# Side-chain changes in a minibinder against a mycobacterial FHA protein

The target is a pSer/pThr/pTyr-binding forkhead-associated (FHA) protein from Mycobacteriales.

Target sequence: MANITADRELFDRMRAREGPDAERVEFPSFYPERRIPLDGNDFLIGKHSASQGLLPEIDLGTAPVDIGVSRSHARLHIDGDTVTVTDLGSTNGTSLNGSDDVIEPETAIPLRSGDRIHVGGWTTITVTRESA

Starting binder sequence: GMVLKRVEPPVNGISMFRFEYIDKKDGKLYAAFVYVTKEGSEIKVLAIFIMDLDGPGYPTKRVPDSEKDKVYAENPIMRKTIERYLQ

This is the structural model for those sequences.
Amino acid sequence: MANITADRELFDRMRAREGPDAERVEFPSFYPERRIPLDGNDFLIGKHSASQGLLPEIDLGTAPVDIGVSRSHARLHIDGDTVTVTDLGSTNGTSLNGSDDVIEPETAIPLRSGDRIHVGGWTTITVTRESA
Amino acid sequence: GMVLKRVEPPVNGISMFRFEYIDKKDGKLYAAFVYVTKEGSEIKVLAIFIMDLDGPGYPTKRVPDSEKDKVYAENPIMRKTIERYLQ
Repeated sequence: MANITADRELFDRMRAREGPDAERVEFPSFYPERRIPLDGNDFLIGKHSASQGLLPEIDLGTAPVDIGVSRSHARLHIDGDTVTVTDLGSTNGTSLNGSDDVIEPETAIPLRSGDRIHVGGWTTITVTRESA
Repeated sequence: GMVLKRVEPPVNGISMFRFEYIDKKDGKLYAAFVYVTKEGSEIKVLAIFIMDLDGPGYPTKRVPDSEKDKVYAENPIMRKTIERYLQ
């Protein structure tokens, strides 16, 4: 299961970085939690783009939109009990569990249940394993 | 006219519907993202966002809360589509 939330702590940390886009990113006043079942093996994290043929399983192009998320941002891969996240060369990077450091692009990083994936200016995806 | 493009099933009782349409006044393509909840037989509109699909970076604005119920009520395709889906 993937739970998507607007993360105030992430937003505050990203604004403190003093980036050129910091004042353009606003924290959303309305973003209900989204839940996406992880029923397959591969999940693109990004934004829908008909012109590029992108239909992400985890579509962050639904309004309100985090402008800091790339169209092809990251990918989850699920093989049995193993879950990995791979940053696909995103503009703003991918970080985990409140870290200030981004993960290495194009490198599969193993996740544990409850791990948090931070993308964009305020988007956090929490990956949890559901027991049968 | 207005066409349903995506539905996200309810999470904590809140569903999202994406409609796309061409605005007759400016000829531009837009998406409307409509968030609703169902209380018994009644559908309550929680938020509507309008995204300019022809603009750079897809500029998006939220319909003001004072206007969202009027926008919903005055759009019979949007209303009937959501009602049928959530019946």

All structures and binding effects described here are computed predictions, and none is an experimental measurement.

## Phe33Val

With Phe33Val in its third strand, the binder scores below the starting design. Phe33 rests against target Thr62 and Ala63, whereas the valine design has no reliable bound pose. The short, branched side chain probably cannot fill the space of the ring.

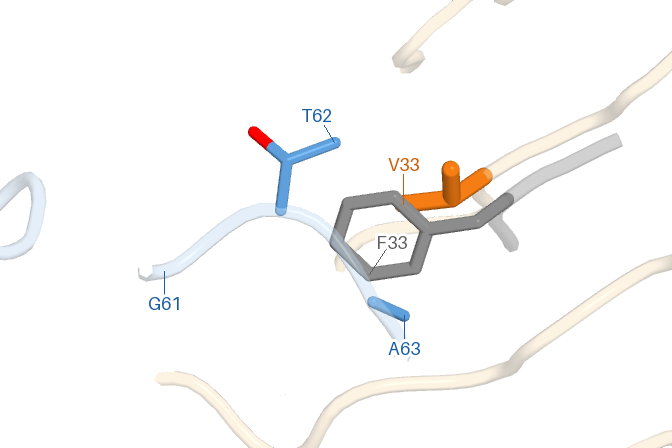
Phe33Val beside target Gly61, Thr62 and Ala63, with the old side chain gray, the new one orange and target residues blue. In every panel, a dashed line is a polar contact in that particular model; only those that persist from model to model count as bonds in the text.

## Ile14Ser and Phe49Val

Combining Ile14Ser and Phe49Val gives a design predicted to bind far worse than the start. Ile14, in a loop, contacts target Pro32, while Phe49, in the fourth strand, meets target Phe30, Ala63 and Pro64. Both changes remove nonpolar surface, which may explain why no dependable pose emerges, but their effects cannot be separated.

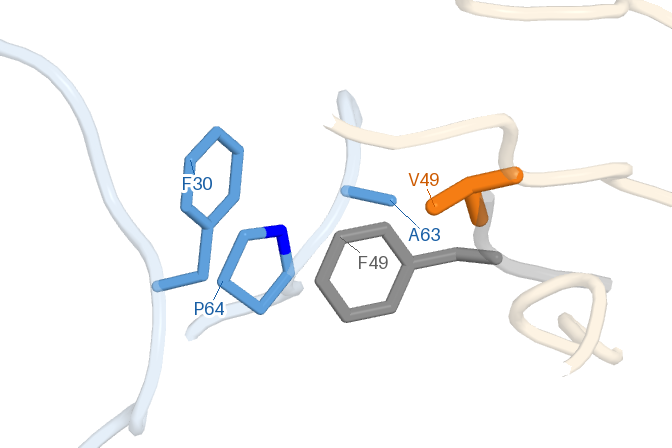
Phe49Val with target Phe30, Ala63 and Pro64.

## Phe33Tyr

Phe33Tyr scores about level with the start, which remains the running best. Tyrosine keeps the contacts with target Thr62 and Ala63, so the site appears to accept a hydroxyl on the ring without rewarding it.

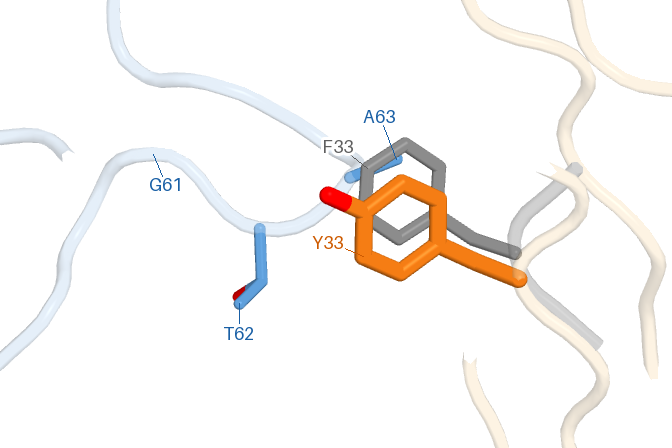
Phe33Tyr next to target Gly61, Thr62 and Ala63.

## Thr60Trp

Thr60Trp, in the fifth strand, is predicted to bind better and becomes the running best. Threonine only grazes target Ala63, while tryptophan lies across Ala63, Pro64 and Val65. Its broad indole ring plausibly buries a nonpolar stretch of target loop that threonine leaves uncovered.

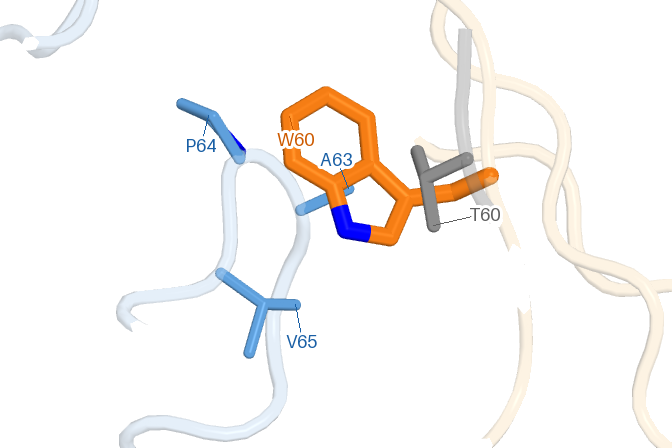
Thr60Trp alongside target Ala63, Pro64 and Val65.

## Val11Arg

The loop change Val11Arg scores below the running best. Valine sits against target Glu33, Arg34 and Arg35. Arginine forms a salt bridge with Glu33, but loses the Arg34 contact and brings its positive charge close to Arg35. Repulsion and lost packing seem to outweigh the new ion pair.

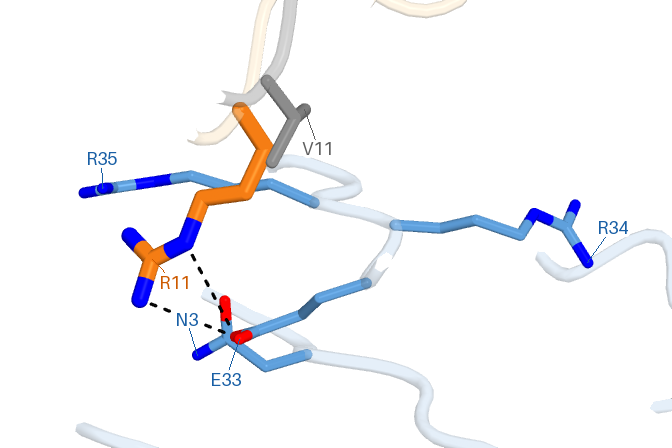
Val11Arg with target Glu33, Arg34 and Arg35.

## Tyr35Phe and Phe49Ile

Together, Tyr35Phe and Phe49Ile score far below the running best, and the binder's placement becomes uncertain. Tyr35, in the third strand, contacts target Phe30 and Pro32 and hydrogen-bonds to the Ala63 backbone. Phenylalanine lacks the hydroxyl for that bond, and isoleucine removes the ring that meets target Phe30, Ala63 and Pro64. Either loss could contribute.

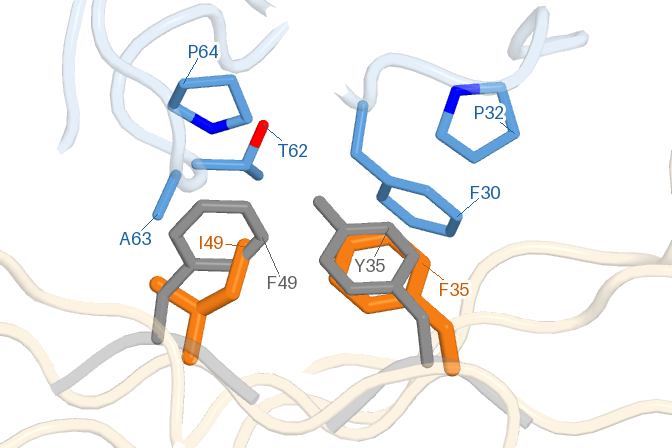
Tyr35Phe and Phe49Ile near target Phe30, Pro32, Ala63 and Pro64.

## Phe49Tyr

On its own, Phe49Tyr is predicted to bind worse than the running best. Tyrosine retains contact with target Ala63 and Pro64, but trades packing against Phe30 for a hydrogen bond to that residue's backbone. Binder Arg62 also loses its Phe30 contact. The site appears better suited to a wholly nonpolar ring.

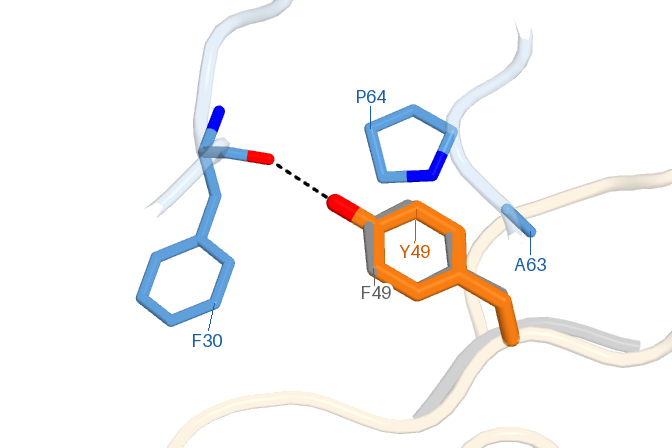
Phe49Tyr among target Phe30, Ala63 and Pro64.

## Phe33Leu and Tyr35Met

The design carrying Phe33Leu and Tyr35Met falls far below the running best. No credible pose remains once the two rings facing target Phe30, Pro32, Thr62 and Ala63 are gone. Both replacements are hydrophobic, so flat ring shape or the Tyr35 hydrogen bond probably matters beyond hydrophobicity alone.

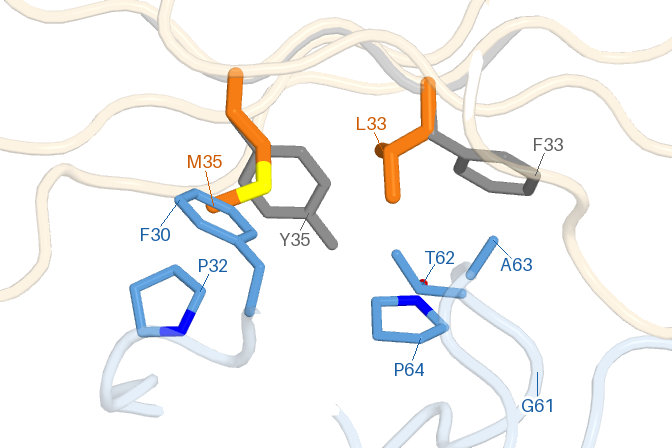
Phe33Leu and Tyr35Met, laid onto the earlier design's pose, near target Phe30, Pro32, Thr62 and Ala63.

## Tyr35Phe and Leu46Met

Pairing Tyr35Phe with Leu46Met yields a design predicted to bind worse than the running best. Phe35 still meets target Phe30 and Pro32, and Met46, in the fourth strand, touches Phe30 as leucine does. The visible loss is the hydrogen bond to the target Ala63 backbone, a plausible cause, although methionine may share responsibility.

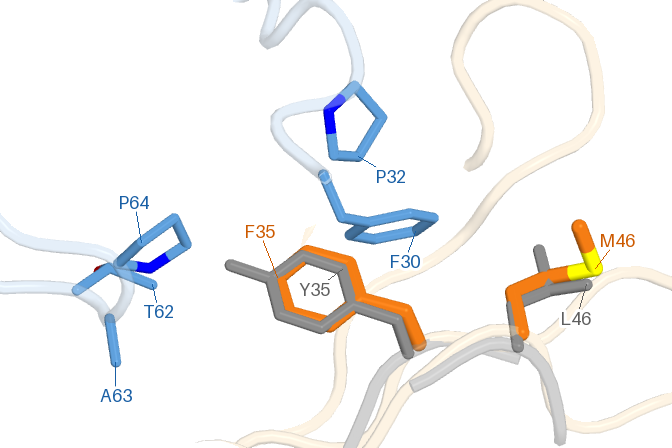
Tyr35Phe and Leu46Met near target Phe30, Pro32 and Ala63.

## Glu8Trp and Arg62Val

With Glu8Trp and Arg62Val, the binder scores far below the running best and has no well-defined pose. Glu8, in the first strand, forms a salt bridge with target Arg34. Arg62, in the fifth, hydrogen-bonds to target Ser29 and leans on Phe30. The replacements cannot reproduce these polar interactions, though which loss matters more is unresolved.

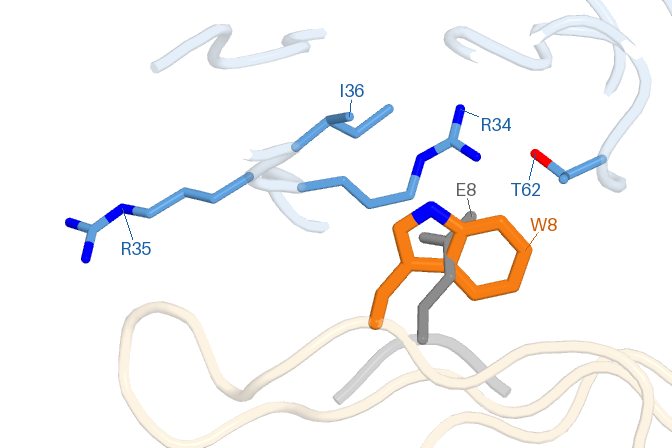
Glu8Trp with target Arg34, Arg35, Ile36 and Thr62.

## Phe33Tyr and Lys61Tyr

Phe33Tyr combined with Lys61Tyr scores above the running best, and both changes are carried forward. Tyr33 keeps the packing against target Thr62 and Ala63, while binder position 61, in the fifth strand, has no stable target contact before or after. The earlier neutral result for Phe33Tyr hints at a role for Tyr61 or the combination, but the contacts do not explain the gain.

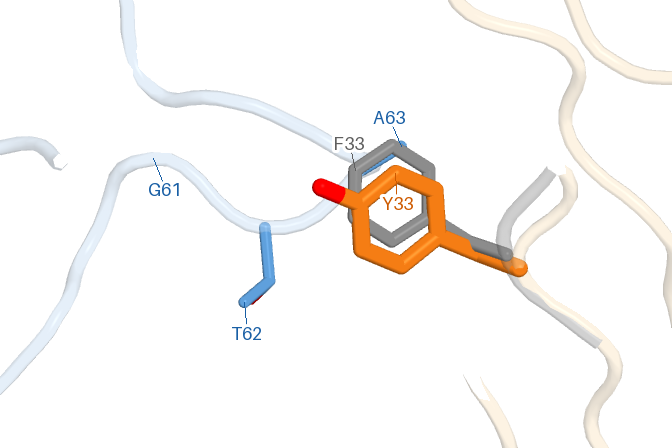
Phe33Tyr beside target Gly61, Thr62 and Ala63.

## Arg18Glu and Ile77Val

The binder with Arg18Glu and Ile77Val is predicted to bind better and becomes the running best. Neither position, in the second strand and second helix respectively, holds a target contact with either side chain. Elsewhere, binder Tyr58 gains packing against target Ser49. The effect may therefore be indirect, and it cannot be assigned to one change.

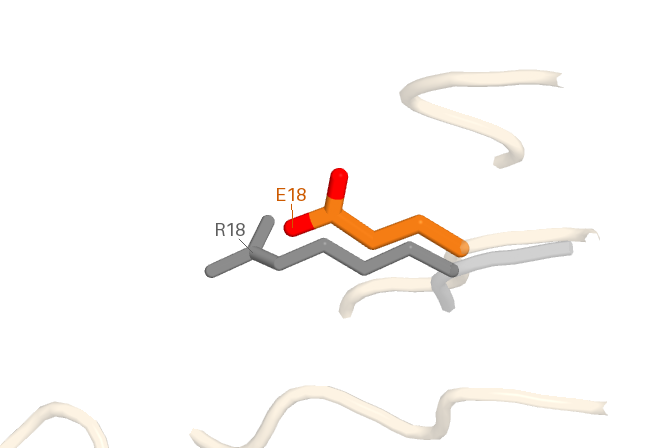
Arg18Glu, with no target residue close enough to be drawn.

## Arg62Gln

Arg62Gln scores below the running best. Arginine hydrogen-bonds to target Ser29, whereas glutamine hardly reaches it. Glutamine can also donate hydrogen bonds, so arginine's greater length or its charge is the likely advantage.

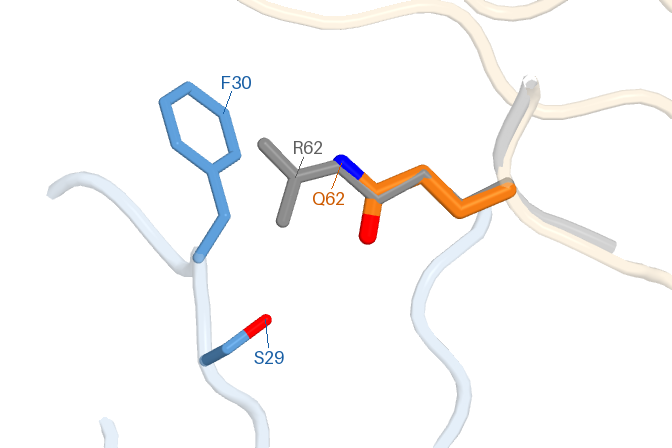
Arg62Gln with target Ser29 and Phe30.

## Tyr58Pro and Trp60Tyr

Introducing Tyr58Pro and Trp60Tyr leaves the design predicted to bind far worse than the running best. Tyr58, in a binder loop, lies against target His48 and Ser49 and hydrogen-bonds to the Ala50 backbone; proline gives up all of this and touches Val65 instead. Tyr60 preserves tryptophan's contacts with target Ala63, Pro64 and Val65 and adds a hydrogen bond to the Val65 backbone. The lost Tyr58 interactions are a likely cost, though the smaller ring at position 60 may also count.

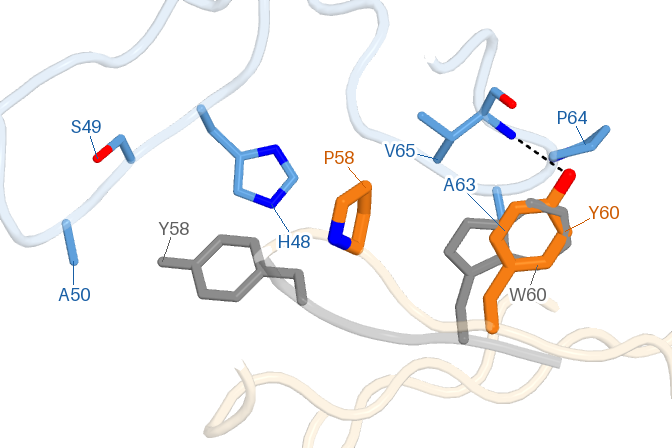
Tyr58Pro and Trp60Tyr with target His48, Ser49, Ala50, Ala63, Pro64 and Val65.

## Ser15Thr and Tyr85Arg

Ser15Thr with Tyr85Arg scores about the same as the running best, and neither is kept. These positions, in the second strand and second helix, make no lasting target contact before or after, consistent with the neutral result.

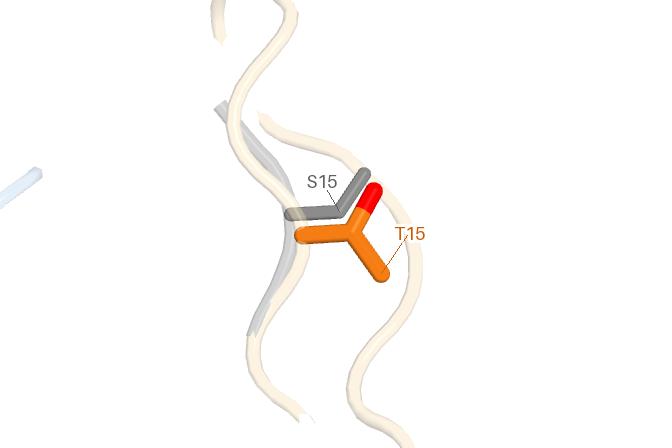
Ser15Thr, with no target residue near enough to show.

## Tyr58Gly and Trp60Tyr

The combination of Tyr58Gly and Trp60Tyr scores below the running best. Glycine has no side chain to meet target His48, Ser49 or Ala50, while Tyr60 again covers Ala63 through Val65 and bonds to the Val65 backbone. The drop is smaller than with Pro58, suggesting that proline carries an additional cost, perhaps by constraining the loop.

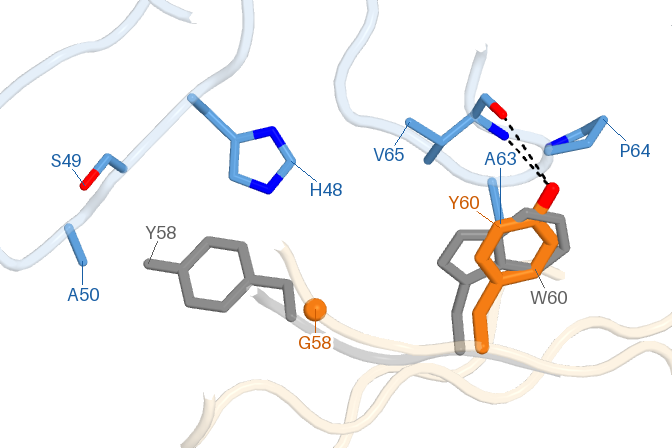
Tyr58Gly and Trp60Tyr near target His48, Ser49, Ala50, Ala63, Pro64 and Val65.

## Ile14Val and Leu53Arg

With the loop changes Ile14Val and Leu53Arg, the design is predicted to bind worse than the running best. Val14 keeps the contact with target Pro32. Arg53 packs against and hydrogen-bonds to target His48, which leucine only brushes. However, binder Tyr58 loses Ser49 and its bond to Ala50, instead meeting target Lys47 and Val65 and bonding to the His48 backbone. This rearrangement, or the smaller Val14, may offset the new interactions.

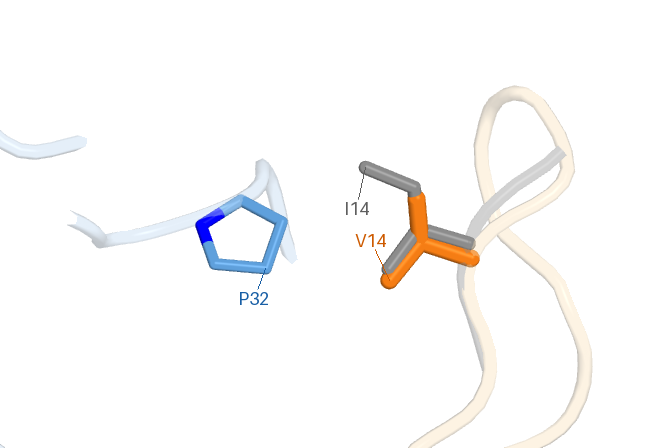
Ile14Val beside target Pro32.

## Tyr33Phe and Trp60Tyr

Tyr33Phe together with Trp60Tyr scores far below the running best. Both positions keep their target partners, and Tyr60 adds its bond to the Val65 backbone. Binder Arg6 and Met16 gain contact with target Thr62, and binder Arg62 with target Phe30. Yet Tyr58, though unchanged, loses its hold on target His48, Ser49 and Ala50. Since phenylalanine and tyrosine earlier scored alike at position 33, Trp60 may help position Tyr58, but this design does not isolate that effect.

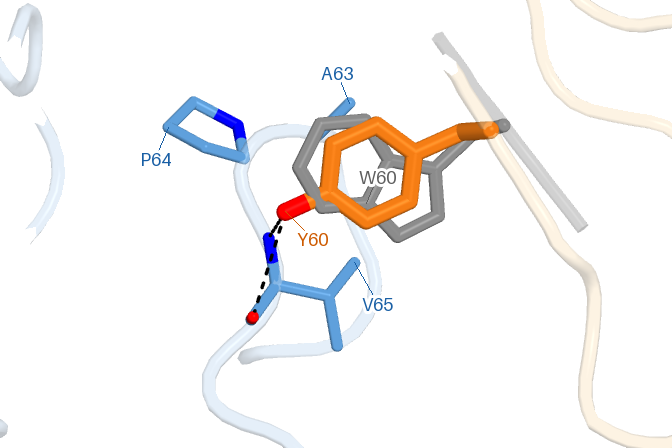
Trp60Tyr with target Ala63, Pro64 and Val65.

## The final design

The best design overall carries Arg18Glu, Phe33Tyr, Thr60Trp, Lys61Tyr and Ile77Val. It scores far above the start, and its interface is modelled with confidence.

Final binder sequence: GMVLKRVEPPVNGISMFEFEYIDKKDGKLYAAYVYVTKEGSEIKVLAIFIMDLDGPGYPWYRVPDSEKDKVYAENPVMRKTIERYLQ

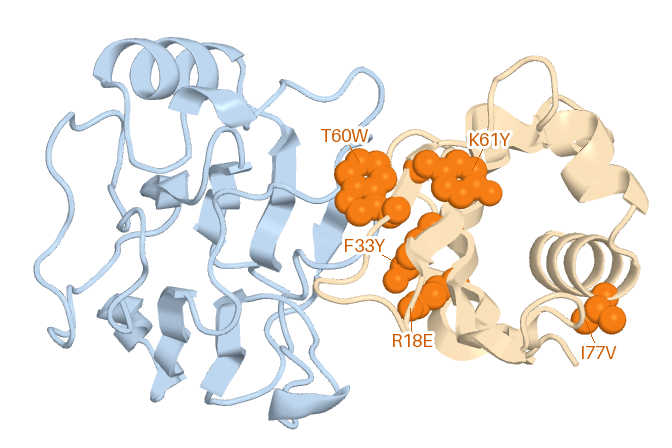
The final complex, with the target pale blue, the binder pale orange and side chains that differ from the start shown as orange spheres.

## What the target wants from a binder

The predictions favor aromatic side chains over the target loops bearing Phe30, Pro32 and Thr62 through Val65. On the binder, that means phenylalanine or tyrosine at position 33, phenylalanine at 49 and tryptophan at 60. Tyrosine is favored at 35 and 58, where it combines packing with hydrogen bonds to the target backbone at Ala63 and Ala50, although the evidence for both comes from paired changes.

Around these rings, the modelled interface uses nonpolar binder residues: Val11 against target Glu33 through Arg35, Ile14 against Pro32, Leu46 and Ala47 against Phe30, and Met51 against Ala63. Binder Arg6 and Glu8 form salt bridges with target Asp59 and Arg34, and binder Arg62 supplies a long hydrogen-bond donor for target Ser29.

The predictions disfavor replacing the central rings with aliphatic side chains, placing a positive charge beside target Arg35, and shortening Arg62. They also caution against adding hydrogen bonds at the expense of existing packing, since designs that gain one at binder position 49, 53 or 60 while losing other contacts all score below the running best.